Designing a Minibinder Against a DUF6314 Domain-Containing Protein from Francisella

Target, a DUF6314 domain-containing protein from Francisella (possibly one domain of it): MDLFSRLLTINSFEFKSSSGEKSQTGWSGSGKGKVITTREYDTIYFKEEGVFKLDGTSKQNKISNEYVWQQISPSKISLSHARFGYNNLVKLFDLKQIDETTWQSIQPHICIDDLYIAKLKVLDNCVELIWEITGPKKDEVIRYKYSSKELNT

Starting minibinder, 89 residues: GVRLLSKSDNEAKVLYRMPNGDFLLIDLSYSEDDRQYYVDLTEIDENETSPGYTITLEGETKEEIFEELEEFFEDYGLDEVDEVISSLR

Co-folded model of the target and the binder:
């Protein structure tokens, strides 16, 4: 199953974030919203818009993000964020395919004090993605589900 | 810590250092089309490599948007909101 082709079909996201006791400002909560994909050759622009609800509150806040996926080889894809514009992408991970459905980050030691790990699973109509951030002041897990389904707003 | 990056009558940017050492880029703007203020809050780590997102707050007046910011700081366990607002005002 081709991750690049599956990412192009994605139109929604949901996630749950969890912070351990060692996180000093970790924000546990849930988010959901829409994904707008745009393809340019071997690149996918991945715009996320939705809402986030912090655990223990009744209020939702509007959120947005912008990612860029770039096919490097049949078994390798890069993920970047576009917070500083498309001329100044910041790479987050390279992901390598490790079996038919599973992709895993290959650069977990980007920051001296913090370890960032990503694991991704390609399913028939969704992509599951787990971010793990571990460091002296961070202990965070974010679990995404990206889906190809009609959004109910 | 609070650092003013830019400011005009209806726009301001502040870099706020959270208790965990990461930064929150706080961007106040006014939309003529929407006739309201926005505050965009973007979490970045010290190296700007985290997979963050932007939270957007809205208010029809500056008083209203600053009340929203105070609630955000309280809900999210952040400090120094008075200094942030003073810099944005």

The site is a strand-rich face of the target. Aromatic and aliphatic residues (W27, F52, L54, I63, F84, V90, W131, I133) lie among charged ones: K59, K62, R83, K138, D114 and E140. In the starting design, binder strand 5 pairs with S64 and K62 through its backbone, and helix 1 sets Y76 against W27, F52 and L54. Binder D22 forms a salt bridge with K138, E58 with K62, and E68 and E71 with K59. The loop from E48 to Y53 spans F84, R83, W131 and I63. All structures and outcomes here are a model's computations, not laboratory measurements. Each candidate is compared with the template, the best design so far.

Problem 1. What happens when the loop between strands 4 and 5 takes N47E + E48N + P51A?

Solution. The prediction shows no clear change, so the template stays. N47 only grazes target C111, and E47 finds no steady partner. N48 keeps E48's packing on F84 and adds a backbone hydrogen bond to H81. A51 still packs on W131, as P51 does, and its backbone bonds to Y67. Alanine is small but nonpolar, which may be enough beside W131.

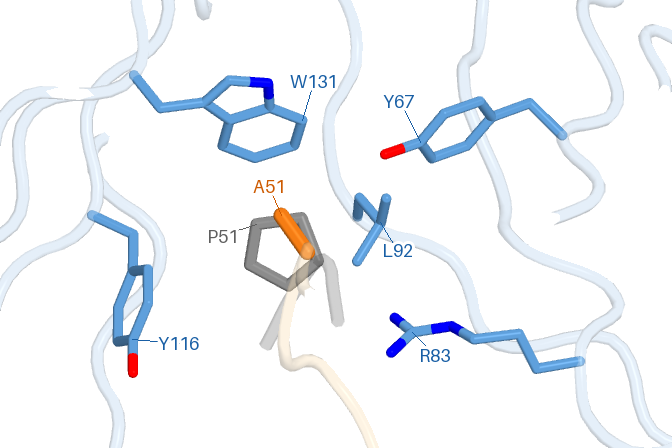
Close-up of P51A, with the old side chain gray, the new one orange and target residues Y67, R83, L92, Y116 and W131 blue. The close-ups each come from a single predicted structure, whose polar contacts are dashed; the text counts only contacts that most of the models share.

Problem 2. Can the same loop and the start of strand 5 take E48N + G52L + I55T?

Solution. The candidate is predicted to rank level with the template, which is kept. N48 packs on V90 instead of F84, while T42 picks up F84. T55 holds I55's place against N61. L52 loses both backbone hydrogen bonds of G52, to N65 and R83, and the contacts do not show why this costs so little.

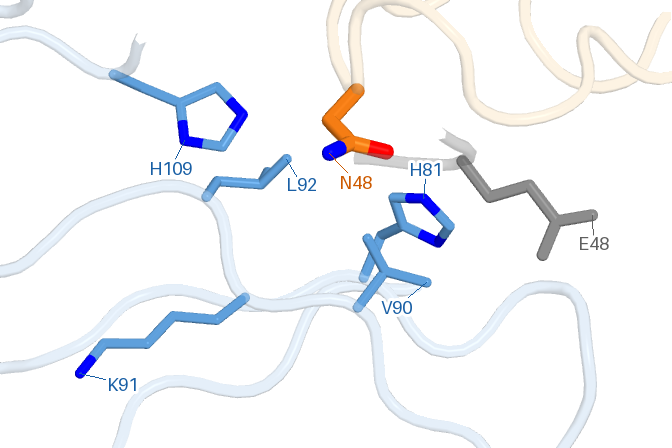
Close-up of E48N, with target residues H81, V90, K91, L92 and H109.

Problem 3. How does the template respond to E48L + Y53K + L57Y, two loop substitutions and one in strand 5?

Solution. This candidate comes out behind in the prediction and is set aside. Y53 packs on F15, I63 and N65; K53 leaves all three and reaches Y144 instead. L48 keeps F84, and Y57 gains a hydrogen bond to N61, but Y76 loses its backbone bond to W27 and L78 its packing there. A charged lysine is probably a poor stand-in for an aromatic ring beside F15 and I63, though the three substitutions are not separated.

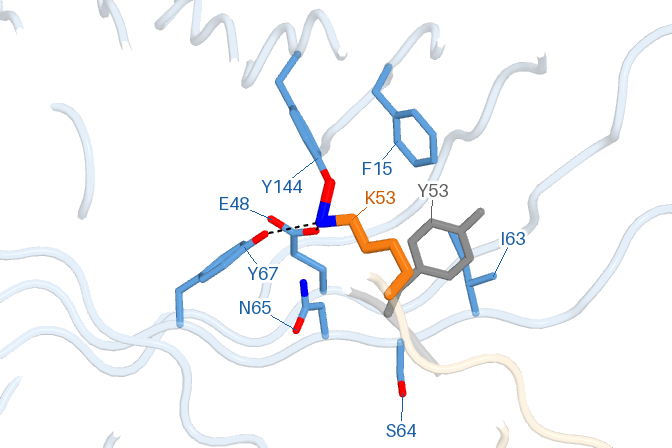
Close-up of Y53K, with target residues F15, E48, I63, S64, N65, Y67 and Y144.

Problem 4. Do larger side chains help, as in E43Y + G52N + T54W, across strand 4, the loop and strand 5?

Solution. The candidate is expected to be a weaker binder, and the template is unchanged. Y43 packs on W27, and W54 adds packing on S64 and R83 while keeping its backbone pairing with S64. N52 keeps the backbone bond to R83 but not the one to N65. Elsewhere M18 leaves W27, and P19 and N20 lose their contacts with T25. The added bulk may disturb neighboring contacts, but no single substitution can be blamed.

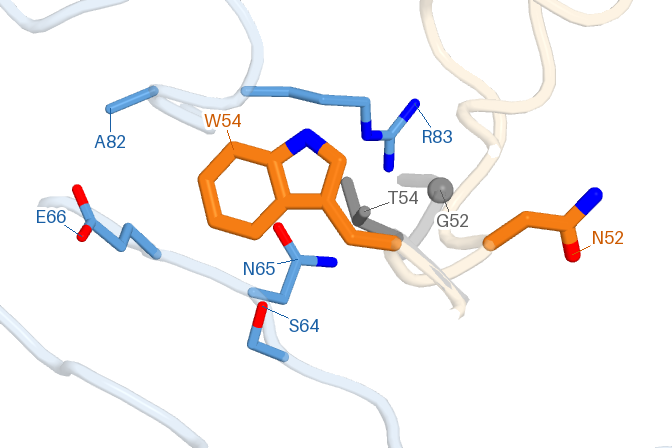
Close-up of T54W and G52N, with target residues S64, N65, E66, A82 and R83.

Problem 5. What if the loop and strand 5 become more polar or smaller, with S50A + Y53S + I55E?

Solution. In the prediction this falls behind the template, which carries on. A50 keeps the backbone bond to R83 and touches Y116. S53 holds I63 and hydrogen-bonds to N65, but gives up F15. E55 packs on N61 and I63. D45 gains a salt bridge with K138, yet G52 loses its bond to N65 and Y76 its bond to N61. Serine's small, polar side chain likely covers less of the greasy surface than tyrosine.

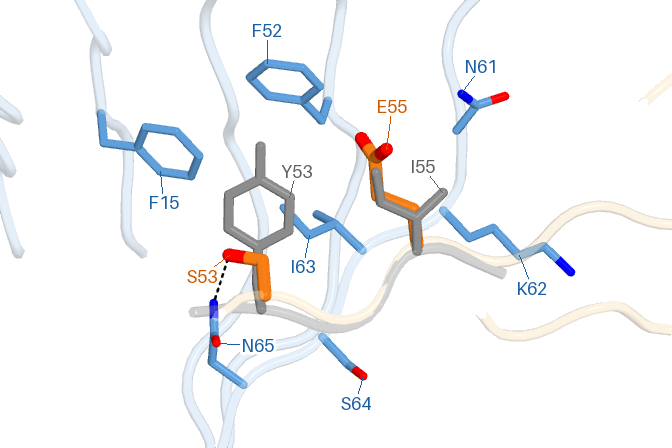
Close-up of Y53S and I55E, with target residues F15, F52, N61, K62, I63, S64 and N65.

Problem 6. How does M18L + Y53P fare, one substitution in strand 2 and one in the loop?

Solution. It comes out ahead in the prediction, and both substitutions enter the template. L18 packs on T25 as well as W27, where M18 reached only W27. P53 keeps I63 but drops F15 and N65. Nearby, N20 trades its side-chain hydrogen bond to T25 for a backbone one and packs on K138. Both new side chains are nonpolar, which plausibly suits W27 and I63; their separate shares are unknown.

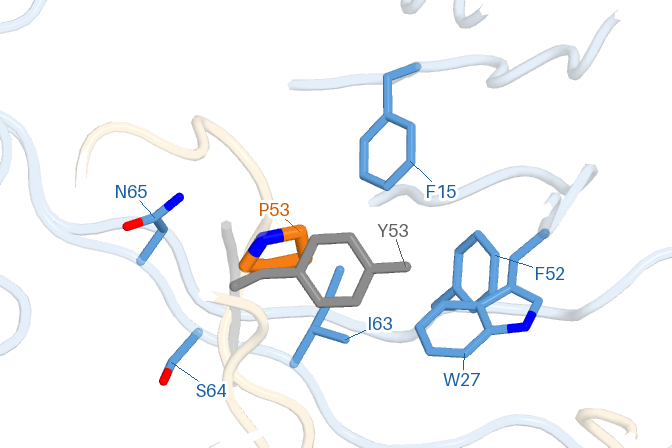
Close-up of Y53P, with target residues F15, W27, F52, I63, S64 and N65.

Problem 7. Does T42Q + G52A, in strand 4 and the loop, improve the hold on R83?

Solution. No clear change is predicted, and the template stays. Q42 only skims R83 and F84, where T42 packs on R83. A52 keeps its backbone bond to R83 but loses the one to N65. N20 also leaves K138, and D45 leaves C111. Alanine adds only a methyl group to glycine, which may be why much of the loop's bonding survives.

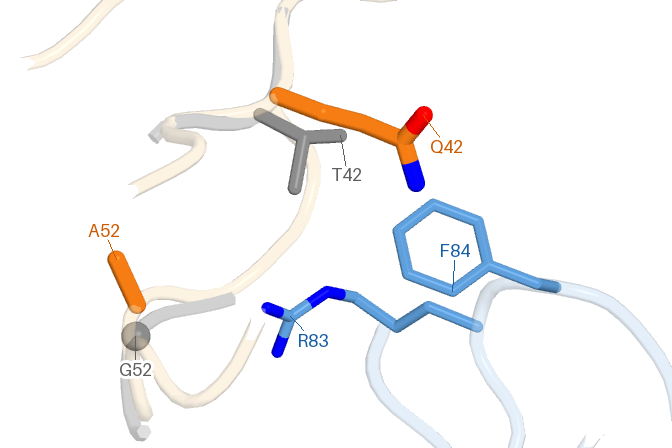
Close-up of G52A and T42Q, with target residues R83 and F84.

Problem 8. Three glutamates sit close together on the binder; what does E43K + E46Y + E48N do?

Solution. The candidate is expected to be a stronger binder, and it becomes the template. K43 packs on W27, which E43 barely reaches. Y46 stays on I112. N48 keeps the backbone bond to H81 and the packing on F84, but loses V90. N47 gains C111, while Y76 loses its backbone bond to W27. A positive lysine beside an aromatic ring is a favorable pairing and may contribute, though the trio was tested only together.

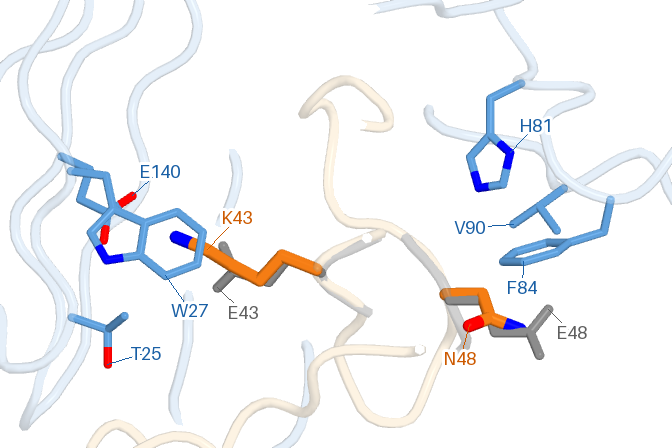
Close-up of E48N and E43K, with target residues T25, W27, H81, F84, V90 and E140.

Problem 9. What follows from D45N + N47E + I55T, two loop substitutions and one in strand 5?

Solution. This one also moves ahead in the prediction, and all three are carried forward. N45 keeps D45's packing on C111 and hydrogen bond to Y116. E47 stays on C111 and gains a hydrogen bond to H109. T55 holds N61 but releases I63. K43 now forms a salt bridge with E140, L25 packs on F84, and Y76 regains its backbone bond to W27. The new polar partner for E47 is a likely contributor, not a proven one.

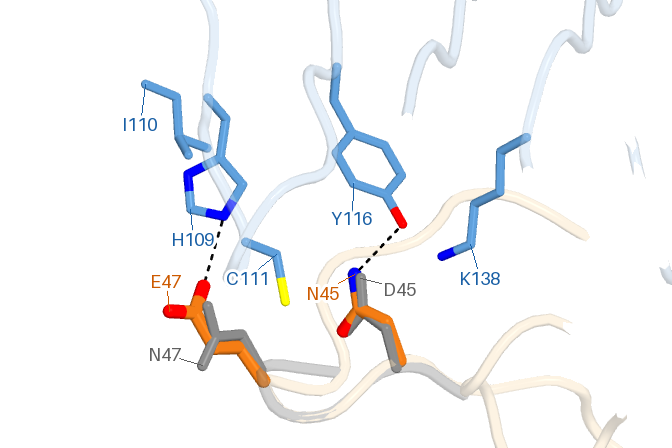
Close-up of N47E and D45N, with target residues H109, I110, C111, Y116 and K138.

Problem 10. Can E47V + P51Y + D75Y, two in the loop and one in helix 1, add useful surface?

Solution. The candidate falls far behind in the prediction and is dropped. V47 loses the hydrogen bond to H109 and merely grazes C111. Y51 keeps Y116, W131 and I133 and adds I142; Y75 keeps T57 and adds K59. L25 leaves F84, and T49 leaves H109. Valine's side chain cannot hydrogen-bond, which may hurt near H109, but the contacts do not account for so large a drop.

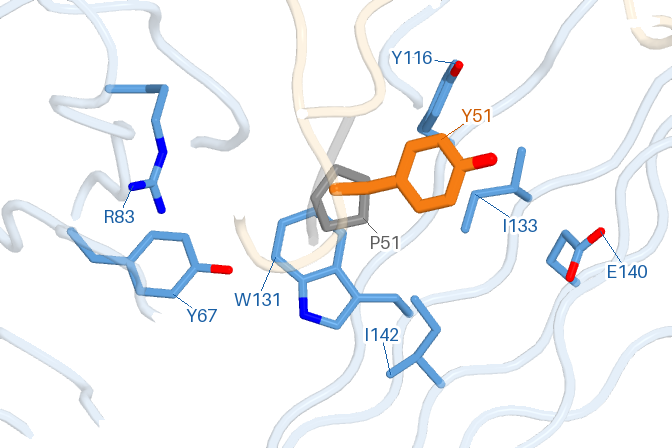
Close-up of P51Y, with target residues Y67, R83, Y116, W131, I133, E140 and I142.

Problem 11. What does L18P + N45D + Y46F do to strand 2 and the loop?

Solution. It is expected to be a much weaker binder, so the template holds. P18 has no steady target contact, where L18 packs on T25 and W27. Neighboring N20 loses its backbone bond to T25 and its packing there and on K138. D45 keeps C111 but not the bond to Y116, and F46 keeps I112. Proline commonly disrupts strands, a likely part of the trouble.

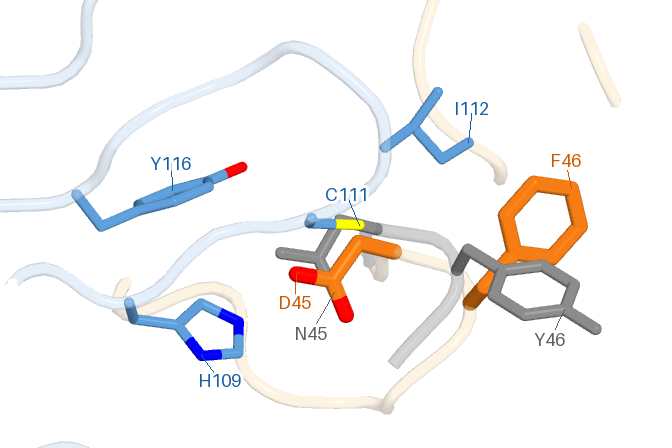
Close-up of N45D and Y46F, with target residues H109, C111, I112 and Y116.

Problem 12. Could L18H + N45I work at two of those positions?

Solution. The prediction puts this candidate far behind, and the template is unchanged. The model gives no reliable placement for H18 or I45, so new contacts cannot be read. At stake are L18's packing on T25 and W27 and N45's hydrogen bond to Y116. Isoleucine's side chain cannot make such a bond, which may matter.

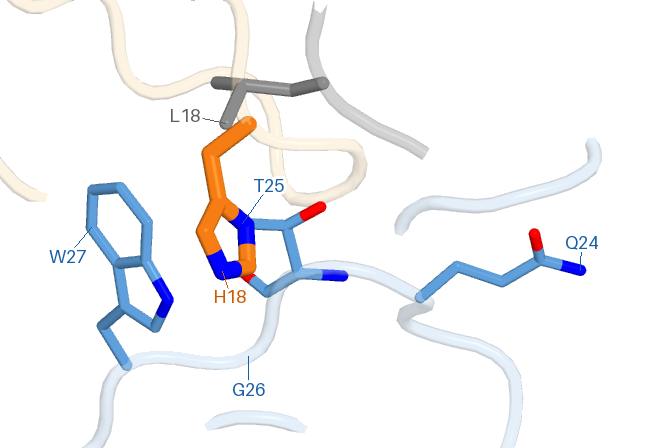
Close-up of L18H, with target residues Q24, T25, G26 and W27.

Problem 13. What if charge is moved around with N20D + N48T + E58S?

Solution. The candidate is predicted to be on a par with the template, which remains. D20 keeps N20's contacts with Q24, T25 and K138 and adds K137. T48 matches N48 at H81 and F84. S58 gives up the salt bridge with K62, and K43 leaves E140 for T25, close to the like charge of K138. A negative aspartate near two lysines may offset some of these losses.

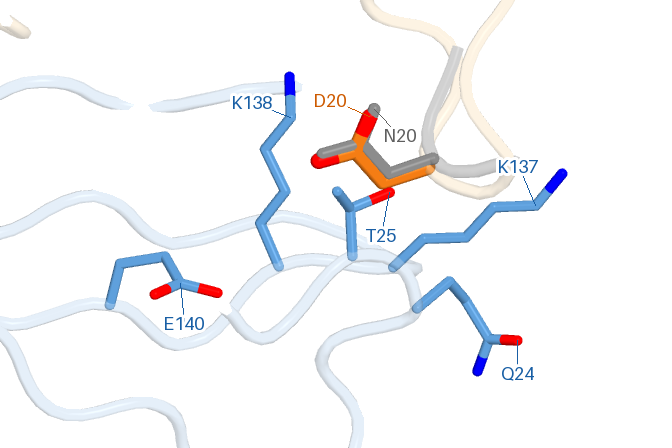
Close-up of N20D, with target residues Q24, T25, K137, K138 and E140.

Problem 14. How does L18Y + P51E + F72H, spread over strand 2, the loop and helix 1, compare?

Solution. It trails the template by a wide margin in the prediction and is rejected. None of the three new side chains has a trustworthy modelled position. In the template, L18 packs on T25 and W27, P51 on Y116, W131 and I133, and F72 only brushes N61. A charged glutamate probably fits poorly beside W131 and I133, though the blame cannot be assigned.

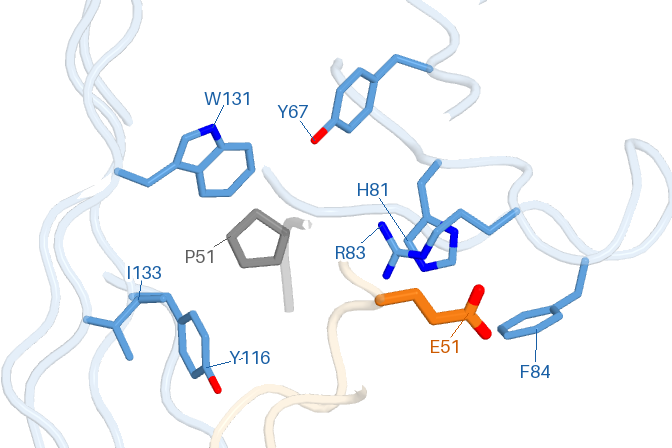
Close-up of P51E, with target residues Y67, H81, R83, F84, Y116, W131 and I133.

Problem 15. Are branched aliphatics acceptable in L24I + Y46I, in strand 3 and the loop?

Solution. The prediction barely separates candidate and template, so nothing is carried forward. I24 packs on W27, which L24 barely meets, and I46 stays on I112 as Y46 does. Against that, N20 loses its backbone bond and packing at T25, and I44 leaves F84. Isoleucine is nonpolar, which seems to be enough to sit against I112.

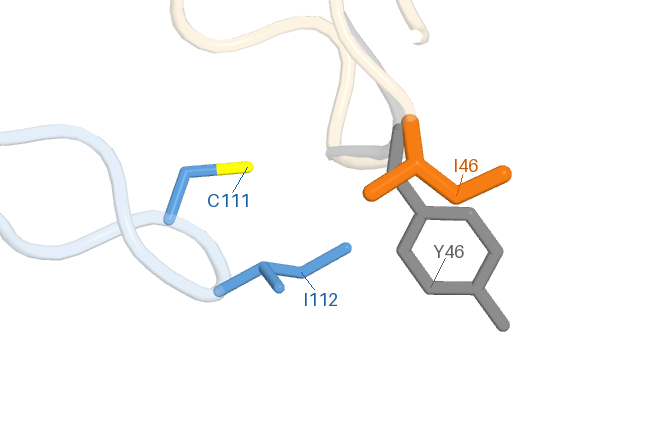
Close-up of Y46I, with target residues C111 and I112.

Problem 16. What does N45H + E58Q + Y76W do across the loop, strand 5 and helix 1?

Solution. The candidate is expected to bind far more weakly, and the template stands. H45 gains hydrogen bonds to D114 and K138 while keeping Y116. Q58 replaces the salt bridge to K62 with a hydrogen bond. W76 keeps all of Y76's contacts with W27, F52 and L54. L18 leaves T25, and N20 loses its backbone bond there. These modest losses do not explain the size of the fall.

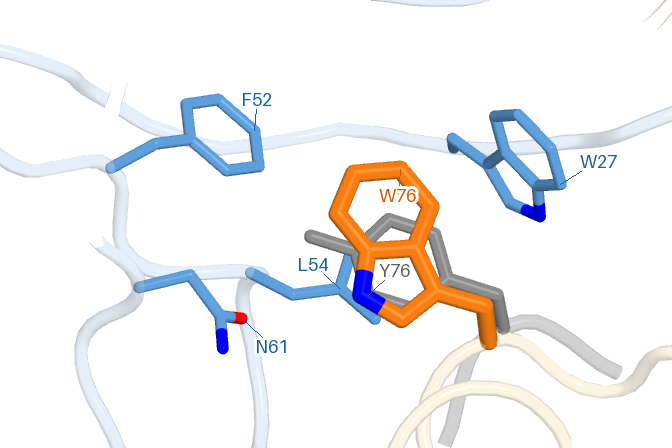
Close-up of Y76W, with target residues W27, F52, L54 and N61.

The best design overall is the template set in Problem 9, with M18L, E43K, D45N, E46Y, N47E, E48N, Y53P and I55T. It is predicted to be a far stronger binder than the starting design.

Final design: GVRLLSKSDNEAKVLYRLPNGDFLLIDLSYSEDDRQYYVDLTKINYENTSPGPTTTLEGETKEEIFEELEEFFEDYGLDEVDEVISSLR

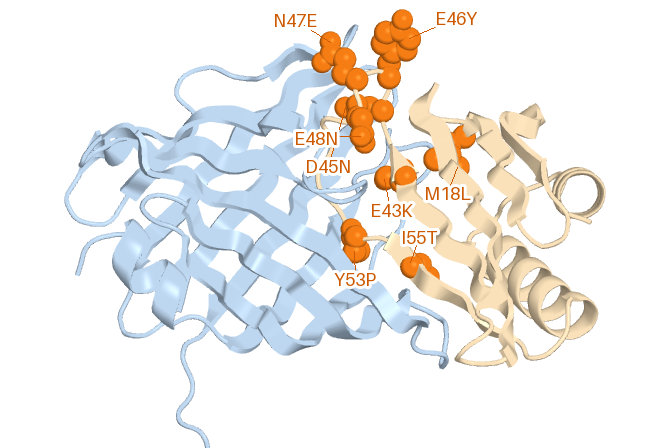
The whole final complex, with the target pale blue, the binder pale orange and the side chains that differ from the start shown as orange spheres.

What does this target want from a binder? The predictions favor a nonpolar, unbranched-at-the-strand leucine at 18 against W27 and T25; candidates with proline, histidine or tyrosine there all fell far behind, though always in company. Tyrosine at 76 covers W27, F52 and L54, and the one set replacing it did badly. In the loop, they favor asparagine at 45 near Y116, glutamate at 47 near H109 and compact, nonpolar proline at 51 and 53. Alanine at 51 was tolerated, while sets with tyrosine or glutamate there failed, as did those with lysine or serine at 53. Lysine at 43 can meet both W27 and E140. Position 46 needs a nonpolar surface for I112, and 48 accepts small polar residues. Acidic residues suit K59, K62 and K138, but losing the K62 salt bridge did not clearly hurt. What to avoid is proline in strand 2, charge beside W131, and bulk added for its own sake. Most of these lessons come from combined substitutions, so they remain tentative.